User: The target is a SUKH superfamily protein from Cytophagales: MDKTWLEPWGVVSESQKAAIKNQLQAEITLYHPLFEEQLEPIGRSFASDDVLFLREGGKLAVVHLTWSGPGDDEYPLTEFFSTWSEFASKKMALDNLSY

The starting nanobody, numbered sequentially along its chain: QVQLVESGGGLVQAGGSLRLSCTASGRSTSSMNMAWFRQAPGKEREFLATVNFGNDKKYYMDSVKGRFTISRDKGKNTVYLQMDSLKPEDTAVYYCTANDKSRDNKLYWGQGTQVTVSS

This is the structural model for those sequences.
Amino acid sequence: MDKTWLEPWGVVSESQKAAIKNQLQAEITLYHPLFEEQLEPIGRSFASDDVLFLREGGKLAVVHLTWSGPGDDEYPLTEFFSTWSEFASKKMALDNLSY
Amino acid sequence: QVQLVESGGGLVQAGGSLRLSCTASGRSTSSMNMAWFRQAPGKEREFLATVNFGNDKKYYMDSVKGRFTISRDKGKNTVYLQMDSLKPEDTAVYYCTANDKSRDNKLYWGQGTQVTVSS
Repeated sequence: MDKTWLEPWGVVSESQKAAIKNQLQAEITLYHPLFEEQLEPIGRSFASDDVLFLREGGKLAVVHLTWSGPGDDEYPLTEFFSTWSEFASKKMALDNLSY
Repeated sequence: QVQLVESGGGLVQAGGSLRLSCTASGRSTSSMNMAWFRQAPGKEREFLATVNFGNDKKYYMDSVKGRFTISRDKGKNTVYLQMDSLKPEDTAVYYCTANDKSRDNKLYWGQGTQVTVSS
């Protein structure tokens, strides 16, 4: 099933993926809920530092990357979504209405 | 200031249709994104569809795609939601929203209109 993006959200370009993955690894510590998860960046906001990651089982997380050093159990701020529809309804649509 | 007034709600039999309207006043809608949400009793508010008034770009949630149609009338500053093939689970208060990103960047909400779909 194809996914449709609403501005400011769009697909992560291949040229951006390596930097995003490296930065995620730099920010995630053993205290963070995403520690040791296999994550693939699939979308990003061009109006913020938010990145949408695909998690195991089709689940999703939006991570607000700080582009700074290691975080803690709170940072980088993360929002979890069980499905694309939940992300689209609770995050993407509201960002579109507010960006 | 933008003020939003919804209308067109009511009681309808399953399989029937309703057309909701939402009229914006106070500012031009030419650069607004306008959207419909709904909230059923005991549930979280659910996004349904959005349209950009400037370029008519539309987006629908899968739960309503094919049954609901969002549209705009720039001359009347009005957004519509045509709801077809209604089901009892569509029963909810329907809310219109708008944001004018070129101006004050505030999200405005209407008061809501009740839609009730009986068996």

All structures and effects discussed here are predictions, untested by experiment.

The binder gets phenylalanine in place of both Asn33 and Asn99, and isoleucine in place of Lys101. The originals hydrogen-bond to the target backbone at Asn96, Leu97 and Tyr99, respectively. Tell me whether predicted binding is better or worse.

Expert: Worse, so the starting nanobody remains the template, the best design so far. The mutant has no reliable pose, but hydrophobic side chains may sacrifice those hydrogen bonds.

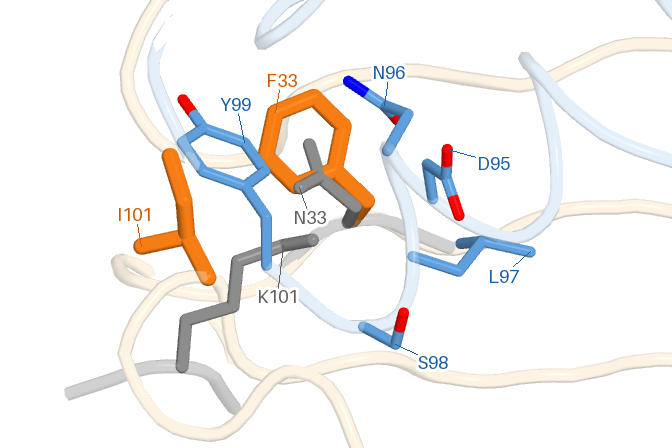
Binder Ile101 and Phe33 overlaid on the earlier pose near target Asn96 to Tyr99, with old side chains gray, new ones orange and target residues blue. In every panel, a dashed line is a polar contact in that particular model; some don't hold up in repeat predictions, and the text doesn't count them.

User: Does the target get a stronger partner with tyrosine in place of Lys57, leucine in place of Asn99 and isoleucine in place of Leu107? The first grazes target Glu7; the others contact Leu97.

Expert: No, a weaker one is predicted. Its placement is uncertain, though reshaping two neighbours of target Leu97 could spoil the fit.

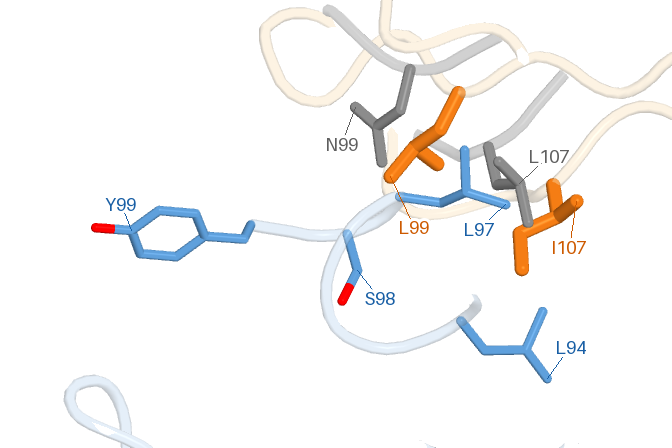
Binder replacements Leu99 and Ile107 near target Leu94, Leu97 and Ser98.

User: Binder Tyr59 rests against target Thr4 and Leu6, and binder Lys101 against target Ser98 and Tyr99. Is tryptophan in place of Tyr59, with arginine in place of Lys101, predicted to strengthen or weaken binding?

Expert: Neither; predicted binding stays about the same, and the template stands. The new contacts are unresolved, but keeping an aromatic ring and a positive charge may explain the tolerance.

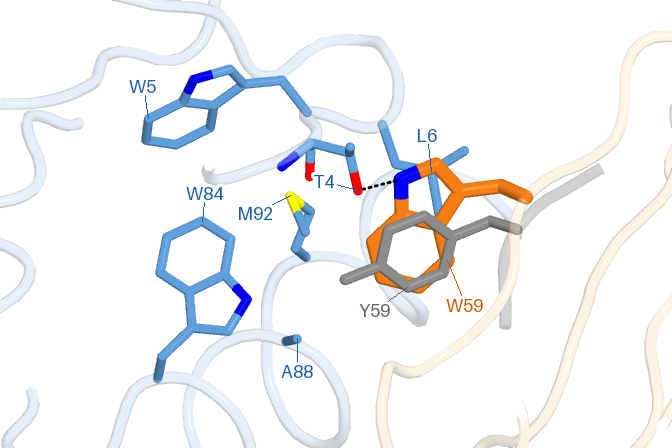
Tryptophan in place of binder Tyr59, near target Thr4, Trp5 and Leu6.

User: Would leucine in place of Thr50 and isoleucine in place of Leu107 hurt how the binder sticks? The originals touch target Leu6 and Leu97, respectively.

Expert: Yes, it's predicted to hurt. No dependable pose emerges; extra bulk at 50 or altered branching at 107 might fit those leucines poorly.

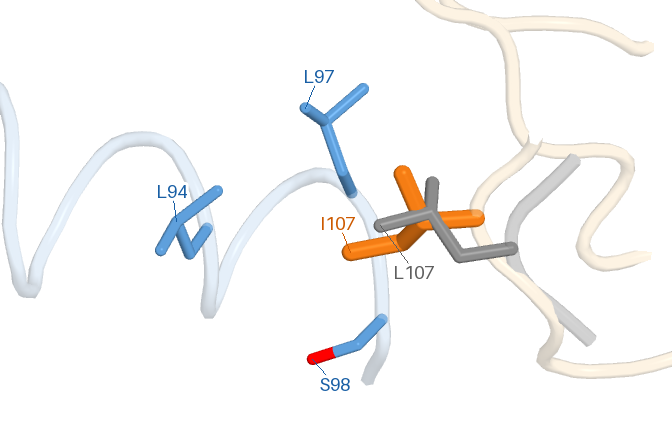
Isoleucine in place of binder Leu107, near target Leu94, Leu97 and Ser98.

User: What do aspartate in place of Ser30, in the binder's CDR1 loop, and threonine in place of Lys58, in CDR2, do to affinity? Neither original has a steady target contact.

Expert: They raise predicted affinity greatly, and this mutant becomes the template. Neither new residue makes steady contact, and binder Phe37 loses its packing against target Leu94 and Leu97, so contacts don't explain the gain. Both replacements make the binder's charge more negative, which might matter at a distance.

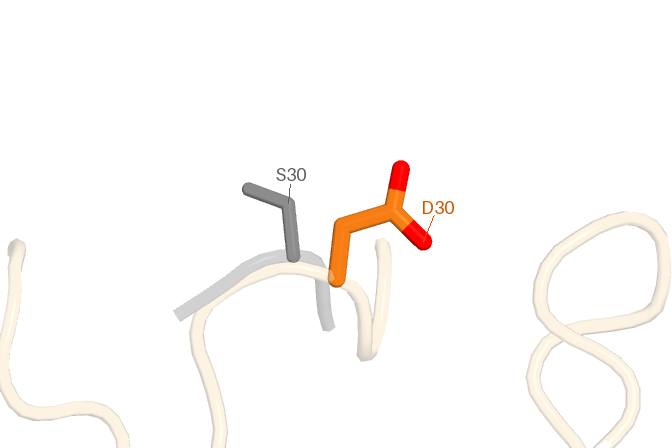
Aspartate in place of binder Ser30, with the old binder overlaid on the new pose and no target residue close enough to draw.

User: Binder Asn33 now hydrogen-bonds to the backbone of target Asn96 and Leu97, while binder Lys57 has no lasting contact. Tell me whether isoleucine in place of Asn33 and arginine in place of Lys57 leave binding better or worse.

Expert: Far worse, by prediction. The pose is uncertain, but isoleucine's side chain cannot form hydrogen bonds, a plausible cost beside exposed backbone.

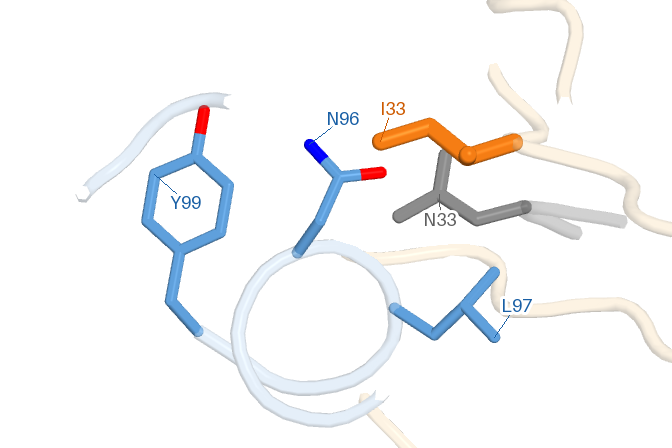
Isoleucine in place of binder Asn33, near target Asn96, Leu97 and Tyr99.

User: Could you check whether histidine in place of Asn52 and glycine in place of Asp56 make the binder a stronger partner? Neither CDR2 residue consistently touches the target.

Expert: No, a much weaker one is expected, with no trustworthy pose. Known contacts offer no explanation, though glycine could loosen the loop.

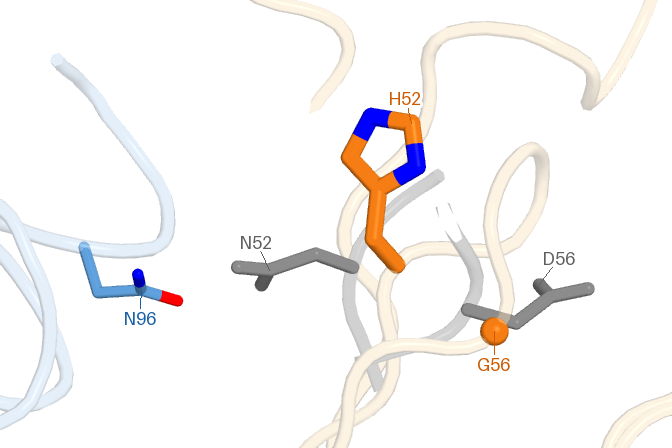
Binder replacements His52 and Gly56 near target Asn96.

User: Is isoleucine in place of Met34, with tryptophan in place of Ala35, predicted to strengthen or weaken binding? The binder's methionine grazes target Leu97, and its alanine sits against it.

Expert: Predicted to weaken it sharply. The mutant cannot be placed reliably, but tryptophan may fill the space that alanine leaves for target Leu97.

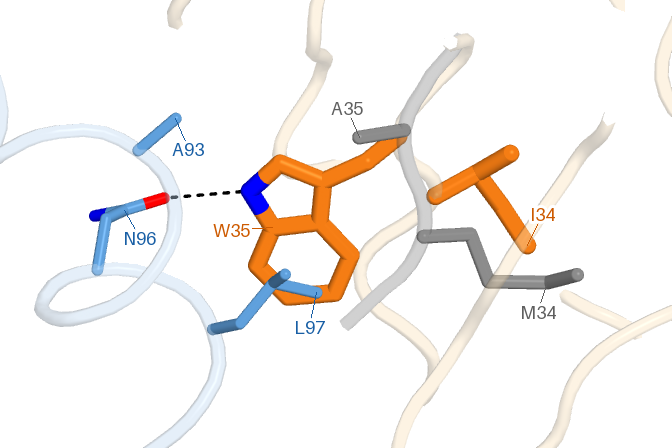
Binder replacements Trp35 and Ile34 near target Ala93, Asn96 and Leu97.

User: Would isoleucine in place of Ala35, histidine in place of Asn52 and glutamate in place of Tyr59 hurt the binder? Ala35 meets target Leu97, Asn52 has no steady partner, and Tyr59 touches target Leu6 and Thr4, hydrogen-bonding to the latter's backbone.

Expert: Yes, it's predicted to hurt badly. With the pose unsettled, possible causes are crowding at 35 and a charge where a ring covered target Leu6.

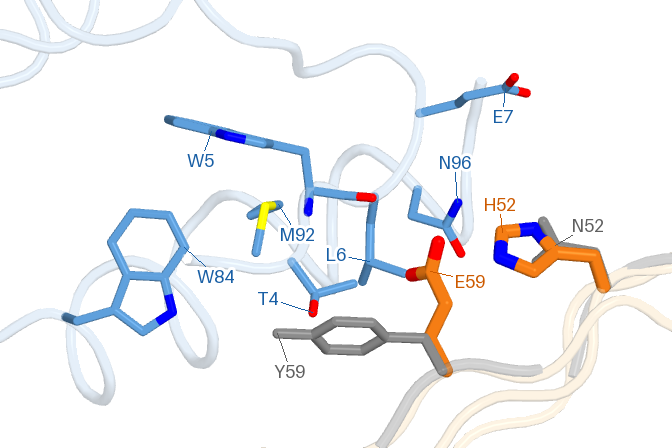
Binder replacements Glu59 and His52 overlaid on the earlier pose, near target Thr4, Leu6 and Asn96.

User: What do leucine in place of Ala35 and valine in place of Tyr59 do to affinity? Again, the alanine meets target Leu97 and the tyrosine target Thr4 and Leu6.

Expert: They reduce predicted affinity. Leu35 still touches target Leu97, and Val59 keeps target Leu6 but loses Thr4, hydrogen bond included. Binder Thr50 also loses target Leu6, and binder Asn33 its bond to target Asn96. Valine probably lacks the ring's reach, though Leu35 may share the blame.

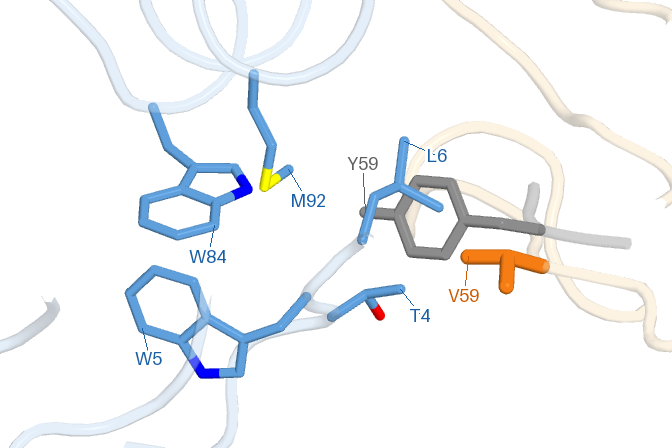
Valine in place of binder Tyr59, near target Thr4, Trp5 and Leu6.

User: Tell me whether threonine in place of Ser28, in CDR1, and tyrosine in place of Arg103, in CDR3, leave binding better or worse. Neither original steadily contacts the target.

Expert: Better, by prediction, and this becomes the template. The new residues make no steady contact either, while binder Asn33 loses its bond to target Asn96 and its packing against Leu97. The contacts leave the improvement unexplained.

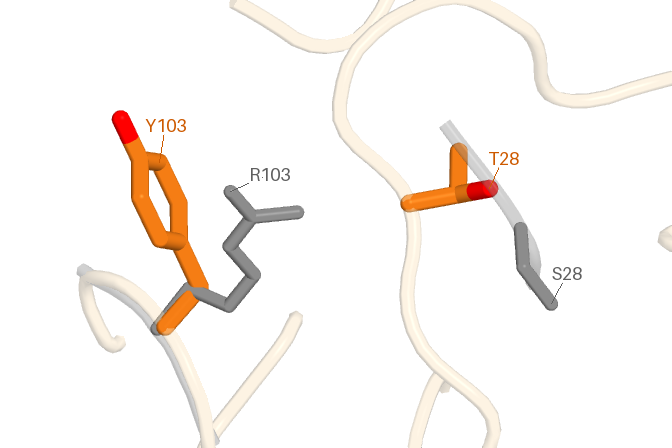
Binder replacements Thr28 and Tyr103, with no target residue close enough to draw.

User: Is the binder a stronger partner with serine in place of Thr50, valine in place of Tyr59 and aspartate in place of Asn105? These respectively touch target Leu6, cover Thr4 through Leu6, and hydrogen-bond to the Ser98 backbone.

Expert: No, a far weaker one is predicted. Its contacts are uncertain, but smaller side chains may uncover target Leu6, and aspartate lacks asparagine's hydrogen-bond donor.

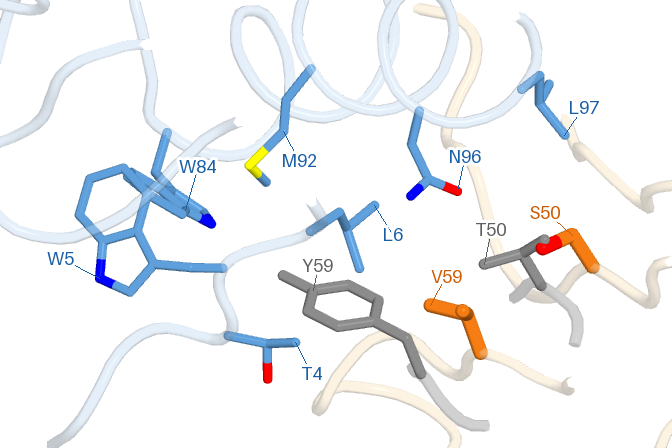
Binder replacements Val59 and Ser50 near target Thr4, Trp5 and Leu6.

User: Are histidine in place of Asn52, arginine in place of Gly54 and valine in place of Asn99 predicted to strengthen or weaken binding? Of these binder residues, only Asn99 has a steady contact, with target Leu97.

Expert: Neither; predicted binding is about equal, so the template stays. His52 hydrogen-bonds to target Asn96, Val99 touches target Leu97, and binder Asn33 gains backbone bonds. Losses may offset this, including binder Tyr59's bond to target Thr4 and binder Thr50's contact with target Leu6.

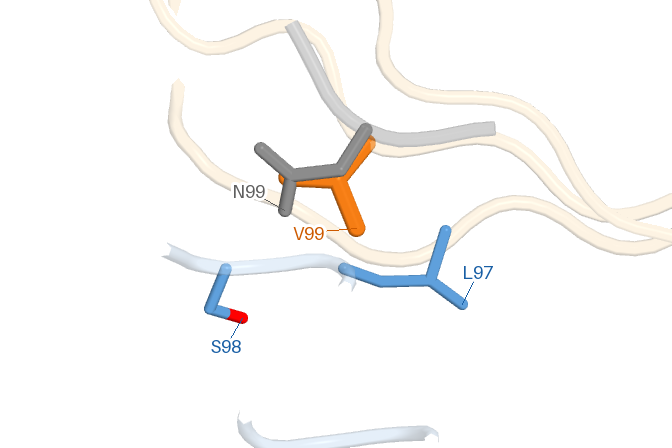
Valine in place of binder Asn99, near target Leu97 and Ser98.

User: Would serine in place of Thr29, phenylalanine in place of Met32 and valine in place of Asn99 hurt the binder? The two CDR1 residues lack steady contacts; Asn99 lies against target Leu97.

Expert: No, it's predicted to help, and all three enter the template. Val99 keeps the contact with target Leu97, and binder Asn33 gains packing and a backbone bond there, while binder Asn105 and Leu107 lose their contacts. Valine plausibly suits a leucine neighbour, but the previous mutant carries it without gain, so it cannot take sole credit.

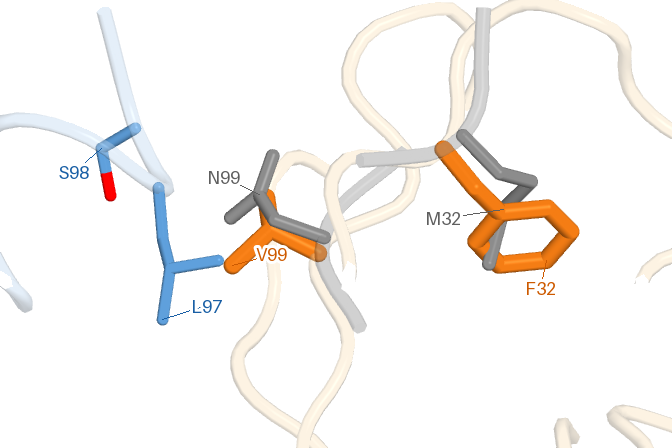
Binder replacements Val99 and Phe32, with target Leu97 and Ser98.

User: What do leucine in place of Ala35, arginine in place of Lys57 and threonine in place of Val99 do to affinity? Binder Ala35 and Val99 touch target Leu97; the lysine has no regular partner.

Expert: They greatly reduce predicted affinity. Leu35 reaches target Ala93 as well as Leu97, which Thr99 still touches, and binder Asn33's backbone bond shifts from target Leu97 to Asn96. Added bulk and polarity may seat that leucine less well despite the extra contact.

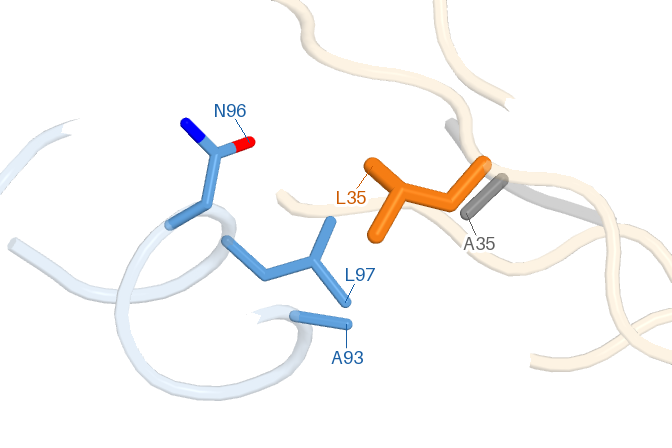
Leucine in place of binder Ala35, near target Ala93, Asn96 and Leu97.

User: Tell me whether binding is better or worse with leucine in place of both Asn33 and Tyr59, and valine in place of Thr97. Asn33 hydrogen-bonds to target Leu97, which binder Thr97 only brushes; Tyr59 spans target Thr4 through Leu6.

Expert: Far worse in the prediction, with no convincing pose. Leucine side chains could not supply the hydrogen bonds to target backbone at either 33 or 59.

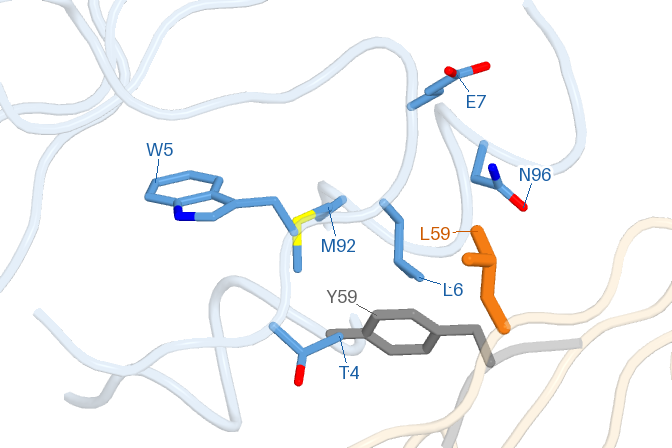
Leucine in place of binder Tyr59, near target Thr4, Trp5 and Leu6.

User: Could you check whether valine in place of Ser29, threonine in place of Met34 and lysine in place of Thr58 make the binder a stronger partner? Met34 skims target Leu97; the others lack steady contacts.

Expert: No, a weaker one is predicted. Contacts hardly change, apart from a new bond from binder Lys101 to the target's Ser98 backbone, and don't explain the loss. Restoring Lys58 might undo part of the earlier gain.

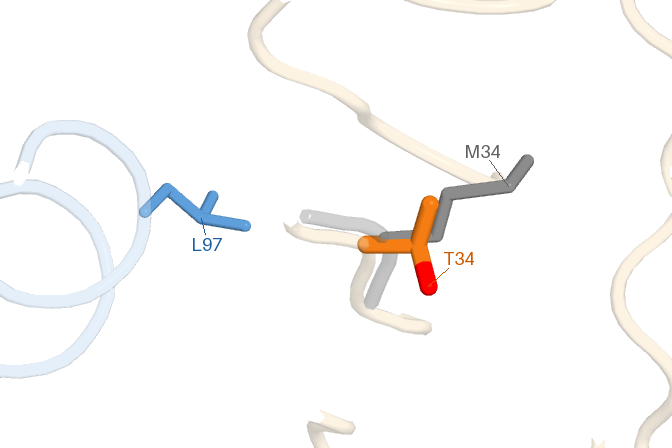
Threonine in place of binder Met34, near target Leu97.

User: Are alanine in place of Thr50, phenylalanine in place of Tyr59 and tyrosine in place of Val99 predicted to strengthen or weaken binding? Their target partners are Leu6, Thr4 through Leu6, and Leu97, respectively.

Expert: Predicted to weaken it greatly. The geometry is uncertain, but phenylalanine lacks the hydroxyl that probably bonds to target Thr4, and tyrosine may crowd target Leu97.

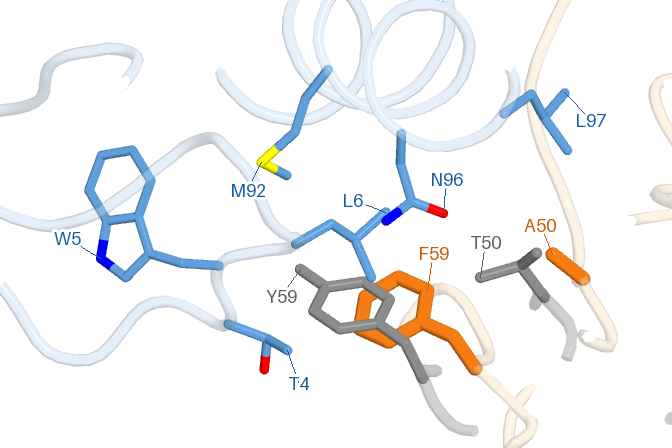
Binder replacements Phe59 and Ala50 near target Thr4, Trp5 and Leu6.

User: Which design is best overall?

Expert: The current template, predicted to bind far better than the start: QVQLVESGGGLVQAGGSLRLSCTASGRTSDSFNMAWFRQAPGKEREFLATVNFGNDKTYYMDSVKGRFTISRDKGKNTVYLQMDSLKPEDTAVYYCTAVDKSYDNKLYWGQGTQVTVSS

It carries the replacements Thr28, Ser29, Asp30, Phe32, Thr58, Val99 and Tyr103.

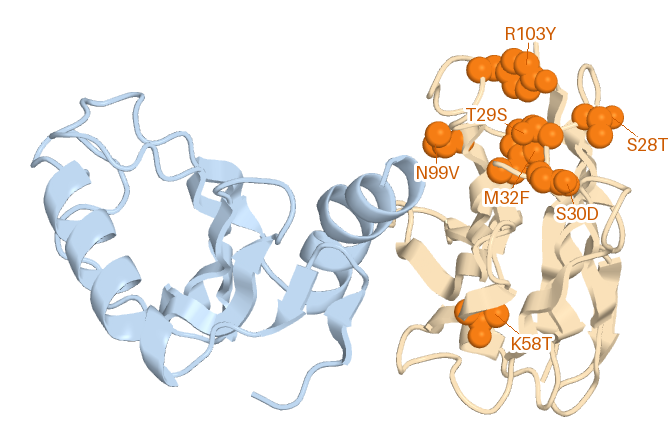
The final complex, with the target pale blue, the binder pale orange and side chains that differ from the start as orange spheres.

User: What does this target want from a binder?

Expert: The predictions favor a snug seat for target Leu97: small Ala35, compact Val99, and Asn33 to hydrogen-bond to its backbone. They also favor an aromatic hydrogen-bond donor at binder position 59, over target Thr4 through Leu6, with Thr50 alongside. A long, positive side chain at 101 appears to suit target Ser98 and Tyr99.

The framework contributes too, though no mutant probes it. Binder Phe37, Phe47 and Met61 cover the target helix between Ser85 and Ala93, and binder Glu44 forms a salt bridge with target Lys90 despite lying near target Glu86.

The predictions disfavor mutants with hydrophobic residues at 33, larger ones at 35, large rings at 99 or nonaromatic residues at 59, although these always come with other replacements. They favor preserving the contacting core and varying the surrounding loops, where most retained replacements lie, while recognizing that changes there can also be costly.